# Substitutions in a nanobody designed against a bacterial fimbrial protein

Target fimbrial protein: MEVIMKLKYAVLSSLVAFPFFAAAAGSGTATINVTADVNSAVAMVSESNGSLTDIPLSFVPGQGLQAGTEMVRLASNDTQHGVDVSLANAMQLTNAADASTVPMTITLAGKTLSTTKTSYAKTLFTNGETSPMQLAVKPTGDTKTLTAGHYSGIINLVLAQSTI

Starting nanobody: QVQLQESGGGLVQPGGSLRLSCAASGGTFSRYYMSWVRQAPGEGREWVSSIRGRSGSTFYADSVKGRFTIARDNVKNTLYLLMDSLKSDDTAVYYCAKLEFDENGNPSLHWGQGTQVTVSS

Here is the predicted structure of the unmutated complex.
């Protein structure tokens, strides 16, 4: 069931899980869930069906973990303000077998997200939504060698009305 | 706390079969993975297989695909590894591991004590 919720005064979390397959010294996969904490005025939705989806990553021997992307929109019921986006915590993948981690860099429309807010101006919104924006996730560092295993993680997004 | 106890190891001839069990207690099955990891003498730990708690999705190292099967029994709270077509290279101590995630996504990893598997002609 695809769910698009009209926001008056509710906080919603969106989940994105992403399966990923590693094949270097052995095979492995990863699944990342994406969530968002949404206040009553703002939301993030998937371009394709209104719900955010998993972002699978591929591992390429000799090159490492490849970037994954999803097309999304920011939505707001307040055309007088833009939207601030931040991560609730630093993004990393975790190996299911040994808990080792891979730090990940998240960008939205080319801007790097972090635990400090990133502002998306009100001029980006038409009829309460942005045009499609690329949400991308990639390793922060070198991943040419990874311990075999299934890697997974969650992108926890926090969206809030911009104060400007 | 999560406690894990492996059993079912032993001596087996090449080409034989063995079923390992891992009795788990103290955790939840909400968001977690369980894994088998093995360590041969003088070697580092090698990932064998994982299973996702919610979906039951399974993942295997290339060295064991088609020969080993991971499964869980939620009623007994027990993880299994069915090992077929065993080779001398499968000789190792096999460990059960459980990776749980709290509501904020923070991982915690728990290990069993291991069970010895010896494949000898």
């Amino acid at each position: 069931m695809e769910v698009i919720m009209k926001l008056k005064y509710a906080v919603l979390s969106s989940l994105v899980a992403f399966p990923f397959f590693a094949a270097a010294a052995g095979s492995g996969t990863a699944t990342i869930n994406v969530t968002a904490d949404v206040n009553s005025a703002v939301a993030m939705v998937s371009e394709s069906n209104g719900s955010l989806t998993d972002i699978p990553l591929s591992f390429v021997p000799g090159q490492g973990l490849q970037a994954g992307t999803e097309m999304v929109r920011l939505a707001s019921n307040d055309t007088q303000h833009g939207v601030d986006v931040s991560l609730a915590n630093a993004m990393q993948l975790t190996n299911a077998a040994d808990a080792s981690t891979v730090p990940m860099t998240i960008t939205l429309a080319g801007k790097t997200l972090s635990t400090t807010k990133t502002s998306y101006a009100k001029t980006l919104f038409t009829n309460g939504e942005t045009s499609p924006m690329q949400l991308a996730v990639k390793p922060t560092g070198d991943t040419k060698t990874l311990t075999a295993g299934h890697y997974s993680g969650i992108i926890n997004l926090v969206l809030a009305q911009s104060t400007i | 706390q999560v406690q894990l106890q492996e059993s079912g190891g032993g001596l087996v001839q090449p080409g034989g079969s063995l079923r390992l069990s891992c009795a788990a207690s103290g955790g939840t099955f909400s968001r977690y993975y369980m894994s088998w990891v093995r360590q041969a003498p003088g070697e580092g730990r090698e990932w064998v297989s994982s299973i996702r708690g919610r979906s039951g999705s399974t993942f295997y190292a290339d060295s064991v695909k088609g020969r080993f099967t991971i499964a869980r029994d939620n009623v007994k709270n027990t993880l299994y590894l069915l090992m077929d077509s065993l080779k001398s290279d499968d000789t190792a101590v096999y460990y059960c591991a459980k990776l749980e995630f709290d509501e904020n996504g923070n991982p915690s990893l728990h290990w069993g004590q291991g069970t010895q598997v010896t494949v000898s002609s």

Nothing was assayed, and all structures and effects on binding are computed predictions. Numbering is sequential along each chain, and residues belong to the nanobody unless marked as the target's.

The site comprises target strands bearing Thr94, His150, Ser152 and Ile154, and a target loop running from Ala96 to Asp98. Initially, CDR1 and CDR2 meet target His150, CDR3 covers target Thr94 and the loop, and framework Trp47 rests on target Ala97, Ala148 and Gly149. Each mutant is compared with the parent sequence, meaning the best design so far.

(1) The Arg31Tyr/Met34Tyr/Leu99Phe/Glu100Asp mutant is predicted to bind worse. In the parent sequence, Arg31 lies against target Ile154 and Leu99 against target Thr94 and Ala96, while Met34 and Glu100 make no stable contact. Phenylalanine may crowd the target loop, but there is no reliable pose to confirm this.

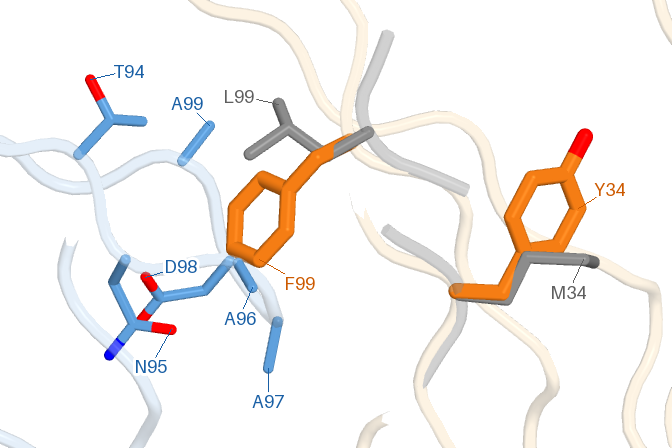
Leu99Phe and Met34Tyr overlaid on the parent pose near target Thr94 to Ala99, with old side chains gray, new ones orange and target residues blue. Here and below, any dashes link polar atoms that lie close in one sampled model; the text goes by what most predictions agree on, which may be fewer bonds.

(2) One would expect the Arg52Glu mutant to bind more tightly, and it becomes the parent sequence. Arg52, in CDR2, only grazes target Ala17 and Asn33, and Glu52 has no stable partner. The charge reversal may favor the accompanying shift in pose, but direct contacts do not explain the gain.

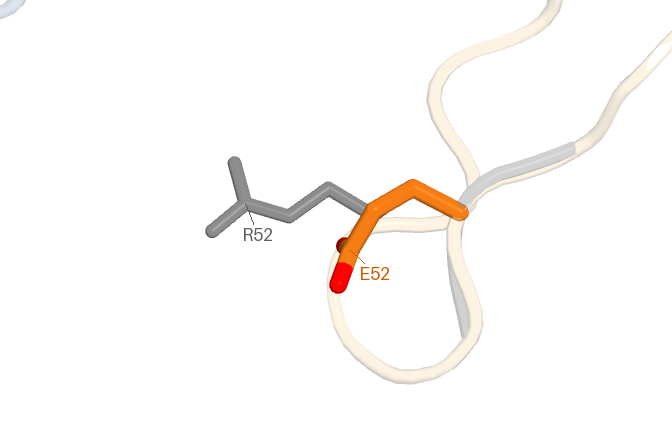
Arg52Glu in the new pose, with no target residue close enough to draw.

(3) In predicted binding, Arg31Ser/Tyr33Phe/Phe101Tyr is a step backward. Ser31 loses target Ile154, and Phe33 keeps target His150 but gives up Ala96 and the hydrogen bond to Ser152. As the pose shifts, Ser35 and Trp47 also leave target Ala97. Tyr101 trades target Thr94 for hydrogen bonds to Ser152 and packing along Ser152 to Ile154, apparently too little compensation.

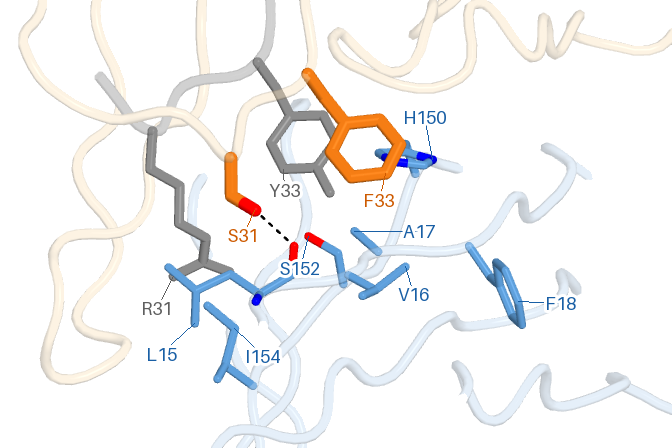
Tyr33Phe and Arg31Ser with target His150, Ser152 and Ile154.

(4) The Phe59Leu mutant performs far worse in the model. Phe59, in CDR2, rests against target His150, and with leucine the nanobody cannot be placed reliably. This single substitution suggests that the imidazole needs a flat aromatic partner, which a branched aliphatic chain cannot supply.

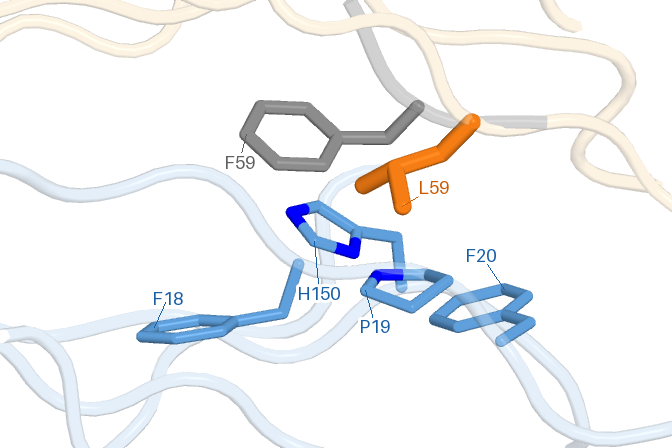
Phe59Leu with target Phe18, Pro19, Phe20 and His150.

(5) The Tyr33Ser/Phe59Leu/Pro107Asn mutant is predicted to bind worse. It removes the rings that cover target Ala96, His150 and Ser152, along with the proline on target Thr94, and no dependable pose results. Lost packing is a plausible cause, though the contacts do not explain why the penalty is smaller than for Phe59Leu alone.

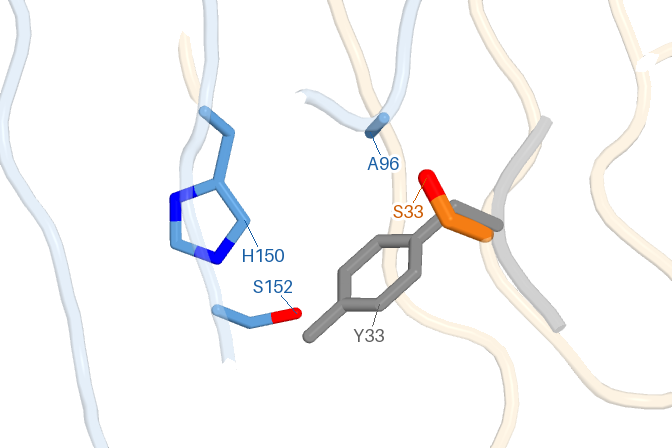
Tyr33Ser overlaid on the parent pose beside target Ala96, His150 and Ser152.

(6) One would expect Ser35Gly/Ser50Leu/Phe101Leu to bind far more weakly. In the parent sequence, Ser35 meets target Ala97, Ser50 brushes target Ala96 and His150, and Phe101 covers target Thr94. The mutant's placement is uncertain, but it may lose packing at two positions while crowding the third.

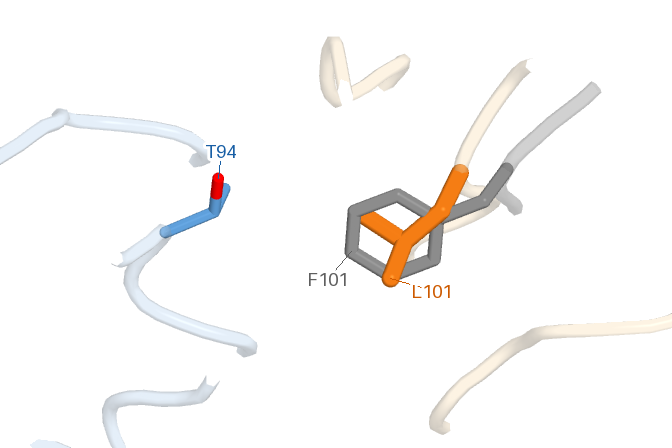
Phe101Leu overlaid on the parent pose beside target Thr94.

(7) For modelled binding, Arg31Lys/Tyr33Asn/Leu99His/Leu109Ile is a large setback. Leu99 and Leu109 together cover target Ala96 to Ala99, while Arg31 and Tyr33 reach the neighboring strand. No clear pose emerges, perhaps because polar residues at 33 and 99 make poor partners for the methyl group of target Ala96.

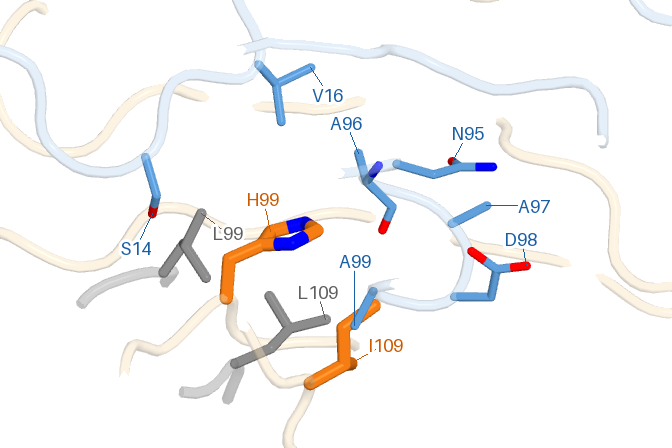
Leu109Ile and Leu99His with target Asn95 to Ala99.

(8) The Arg31Tyr/Asn104Phe/Leu109His mutant is computed to perform far worse. Of the replaced residues, Arg31 contacts target Ile154, Asn104 skims target Asn89, and Leu109 lies along target Ala97 to Ala99. Without a trustworthy pose, the loss cannot be traced to any one substitution.

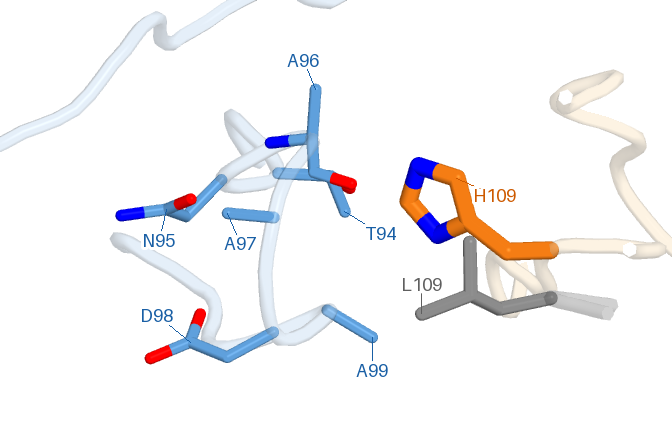
Leu109His with target Thr94 to Ala99.

(9) The Arg31Tyr/Ser35Gly/Leu99Val mutant is predicted to bind much worse. Besides changing the partner of target Ile154, it trims two residues that touch target Ala96, Ala97 and Ala99. Glycine and valine could leave gaps around these alanines, although the new contacts cannot be assigned.

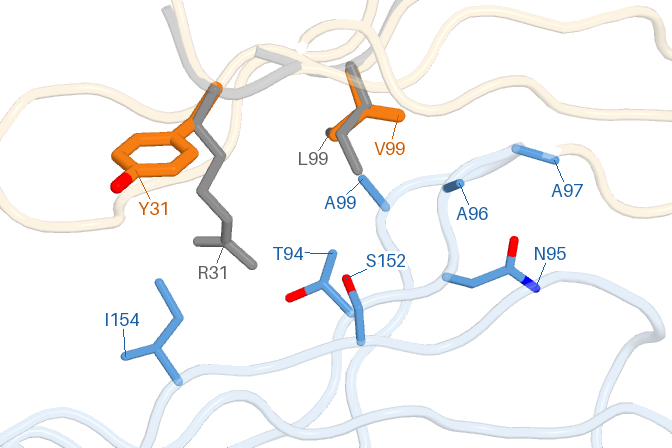
Arg31Tyr and Leu99Val overlaid on the parent pose near target Ala96, Ala99 and Ile154.

(10) One would expect far weaker binding from Arg31Leu/Phe59Thr/Leu99Trp/Pro107Leu. The original residues meet target Ile154, His150, Ala96 and Thr94, respectively, and the mutant has no well-defined pose. Loss of the Phe59 ring probably contributes, as in mutant 4, and tryptophan may be too bulky beside the target loop.

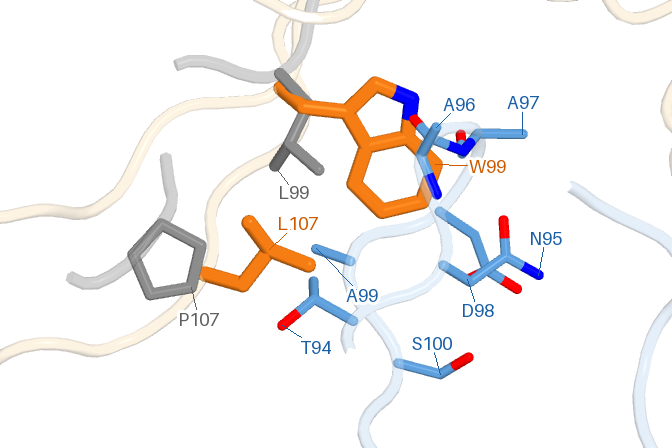
Leu99Trp and Pro107Leu overlaid on the parent pose near target Thr94 to Ser100.

(11) In predicted binding, Arg31Ser/Ser35Glu/Ala97Gly/Leu109Val is a large step backward. Ser35, Leu109 and, marginally, the nanobody's own Ala97 all touch target Ala97. Glutamate could bring unwelcome charge near target Asp98 while the smaller residues loosen the packing, but the pose is too uncertain to tell.

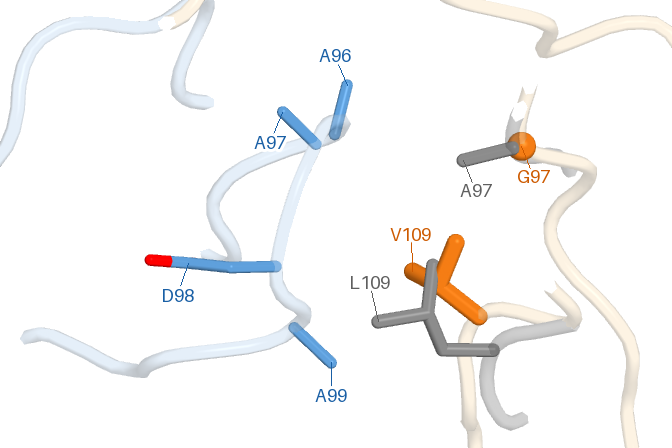
Leu109Val and Ala97Gly overlaid on the parent pose near target Ala96 to Ala99.

(12) The Asn104Thr mutant performs on par with the parent sequence in the model and is not retained. The pose shifts, and a marginal contact with target Asn89 disappears. The asparagine side chain therefore seems to contribute little.

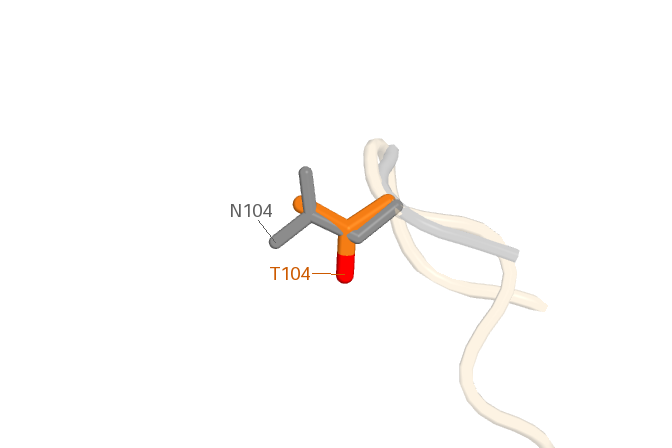
Asn104Thr in the new pose, with no target residue close enough to draw.

(13) The Phe101Tyr/Glu103Asp/Asn104Tyr/Leu109His mutant is predicted to bind better, and all four CDR3 substitutions are carried forward. Tyr101 leaves target Thr94 for Ile154 and hydrogen bonds to the side chain and backbone of target Ser152. His109 keeps leucine's packing against target Asp98 and Ala99 and adds hydrogen bonds to the backbone of target Ala96 and Ala97. Tyr104 bonds through its own backbone to target Asn156, while residue 103 still has no stable partner. In the shifted pose, Asn106 bonds to target Asn89 and Trp111 meets target Asp98, though Tyr33 loses its bond to target Ser152 and Ser35 its packing on target Ala97. Rings that both pack and hydrogen bond plausibly drive the gain, but context matters, since Phe101Tyr and Leu109His also occur in unsuccessful mutants 3 and 8, respectively.

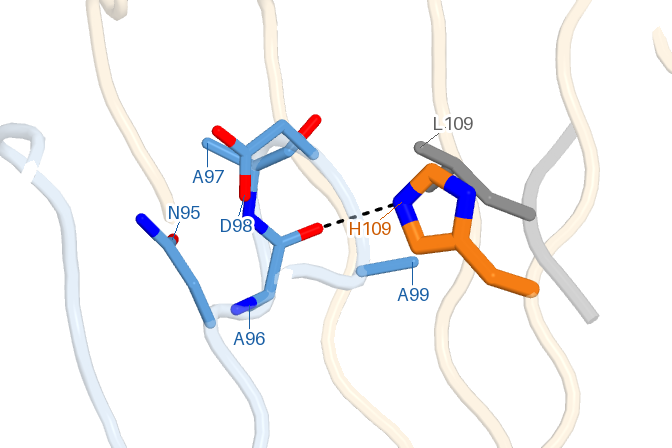
Leu109His with target Asn95 to Ala99.

(14) One would expect Phe29Ser/Ser30Arg/Tyr101Phe/Asp103Glu to bind more weakly than the new parent sequence. Positions 29, 30 and 103 have no lasting contact before or after. Phe101 loses the hydrogen bonds to target Ser152 and the packing on Ile154, and only grazes target Thr94 and Ser152. The missing hydroxyl is the likeliest cause, although it is not tested alone.

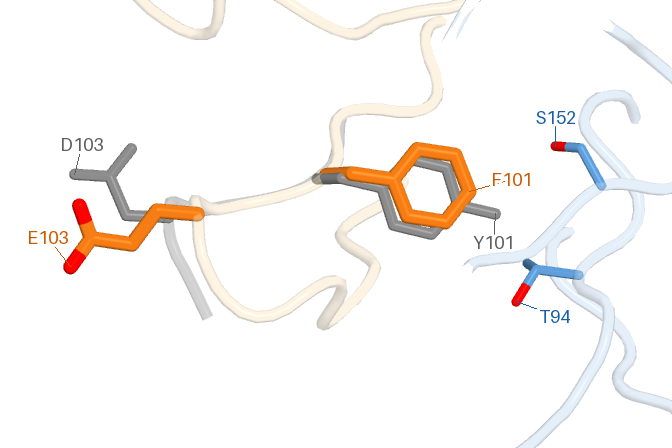
Tyr101Phe and Asp103Glu in the new pose, with target Thr94 and Ser152.

(15) For computed binding, Phe29Ser/Arg31Tyr/Gly53Asn is an improvement, and it becomes the parent sequence. Tyr31 preserves arginine's contact with target Ile154 and adds packing and a hydrogen bond to target Asn33. The pose adjusts so that Tyr33 bonds to target His150, while positions 29 and 53 remain without stable contacts. Tyr31 may help by bridging a nonpolar and a polar residue, though it does not rescue mutants 1, 8 or 9, which also alter residues facing the target loop.

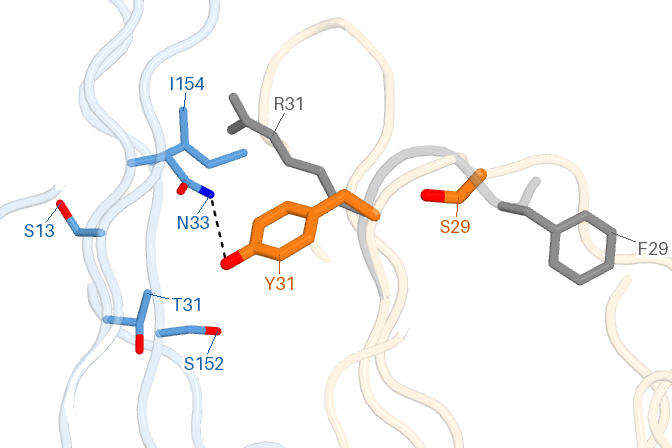
Arg31Tyr and Phe29Ser in the new pose, with target Thr31, Asn33, Ser152 and Ile154.

(16) The Tyr33Asn/Phe59His/His109Ile mutant is predicted to perform worse. Asn33 bonds to target Ser152 but forfeits tyrosine's broad packing and its bond to target His150. Ile109 touches target Ala96 and Ala99, yet its side chain cannot hydrogen bond to the loop backbone, and Ser35 also loses its bond to target Ala96. His59 stays on target His150 and bonds to target Thr29, while the shifted pose brings Trp47, Ser50 and Glu52 to target His150. These additions apparently do not offset the losses.

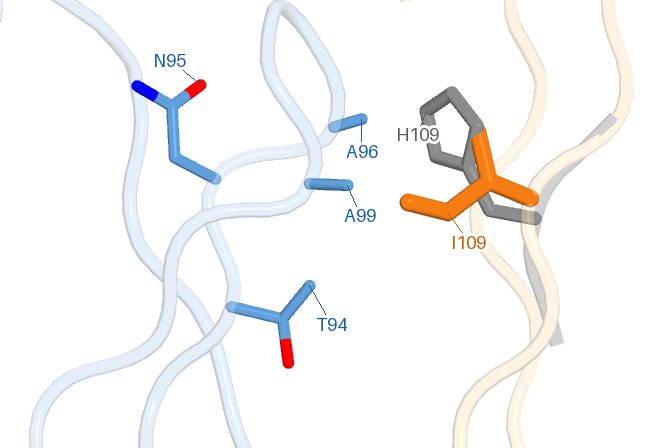
His109Ile in the new pose, with target Thr94, Asn95, Ala96 and Ala99.

The best design overall is mutant 15: QVQLQESGGGLVQPGGSLRLSCAASGGTSSYYYMSWVRQAPGEGREWVSSIENRSGSTFYADSVKGRFTIARDNVKNTLYLLMDSLKSDDTAVYYCAKLEYDDYGNPSHHWGQGTQVTVSS

It carries Phe29Ser, Arg31Tyr, Arg52Glu, Gly53Asn, Phe101Tyr, Glu103Asp, Asn104Tyr and Leu109His. It is predicted to bind far better than the starting nanobody, with moderate confidence in the modelled interface.

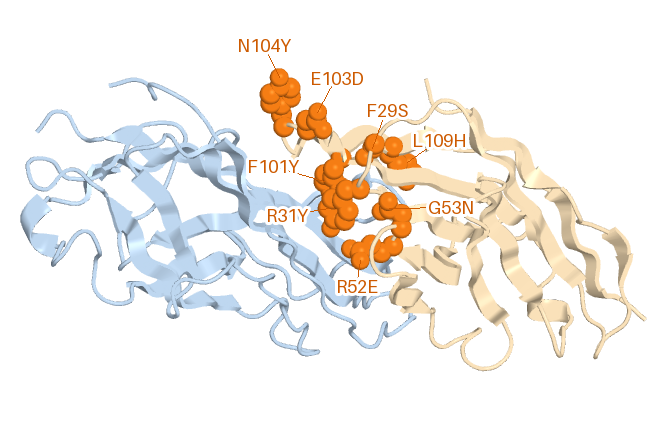
The final complex, with the target pale blue, the nanobody pale orange and the substituted side chains as orange spheres.

Along the target's strands, the predictions favor aromatic residues, most of which also hydrogen bond: Tyr31 at target Asn33 and Ile154, Tyr33 and Phe59 at target His150, and Tyr101 at target Ser152. Around target Thr94 to Ala99, they favor a small Ser35, nonpolar packing from Trp47, Leu99 and Pro107, and a His109 that bonds to the loop backbone. Position 104 engages through its backbone, and glutamate is preferred to arginine at 52 despite making no stable contact.

The clearest change to avoid is replacing the Phe59 ring with leucine. Mutants that replace Tyr33, Ser35, Leu99 or Pro107, remove the Tyr101 hydroxyl, or put isoleucine or valine at 109 are also disfavored, although that evidence comes only from combined substitutions.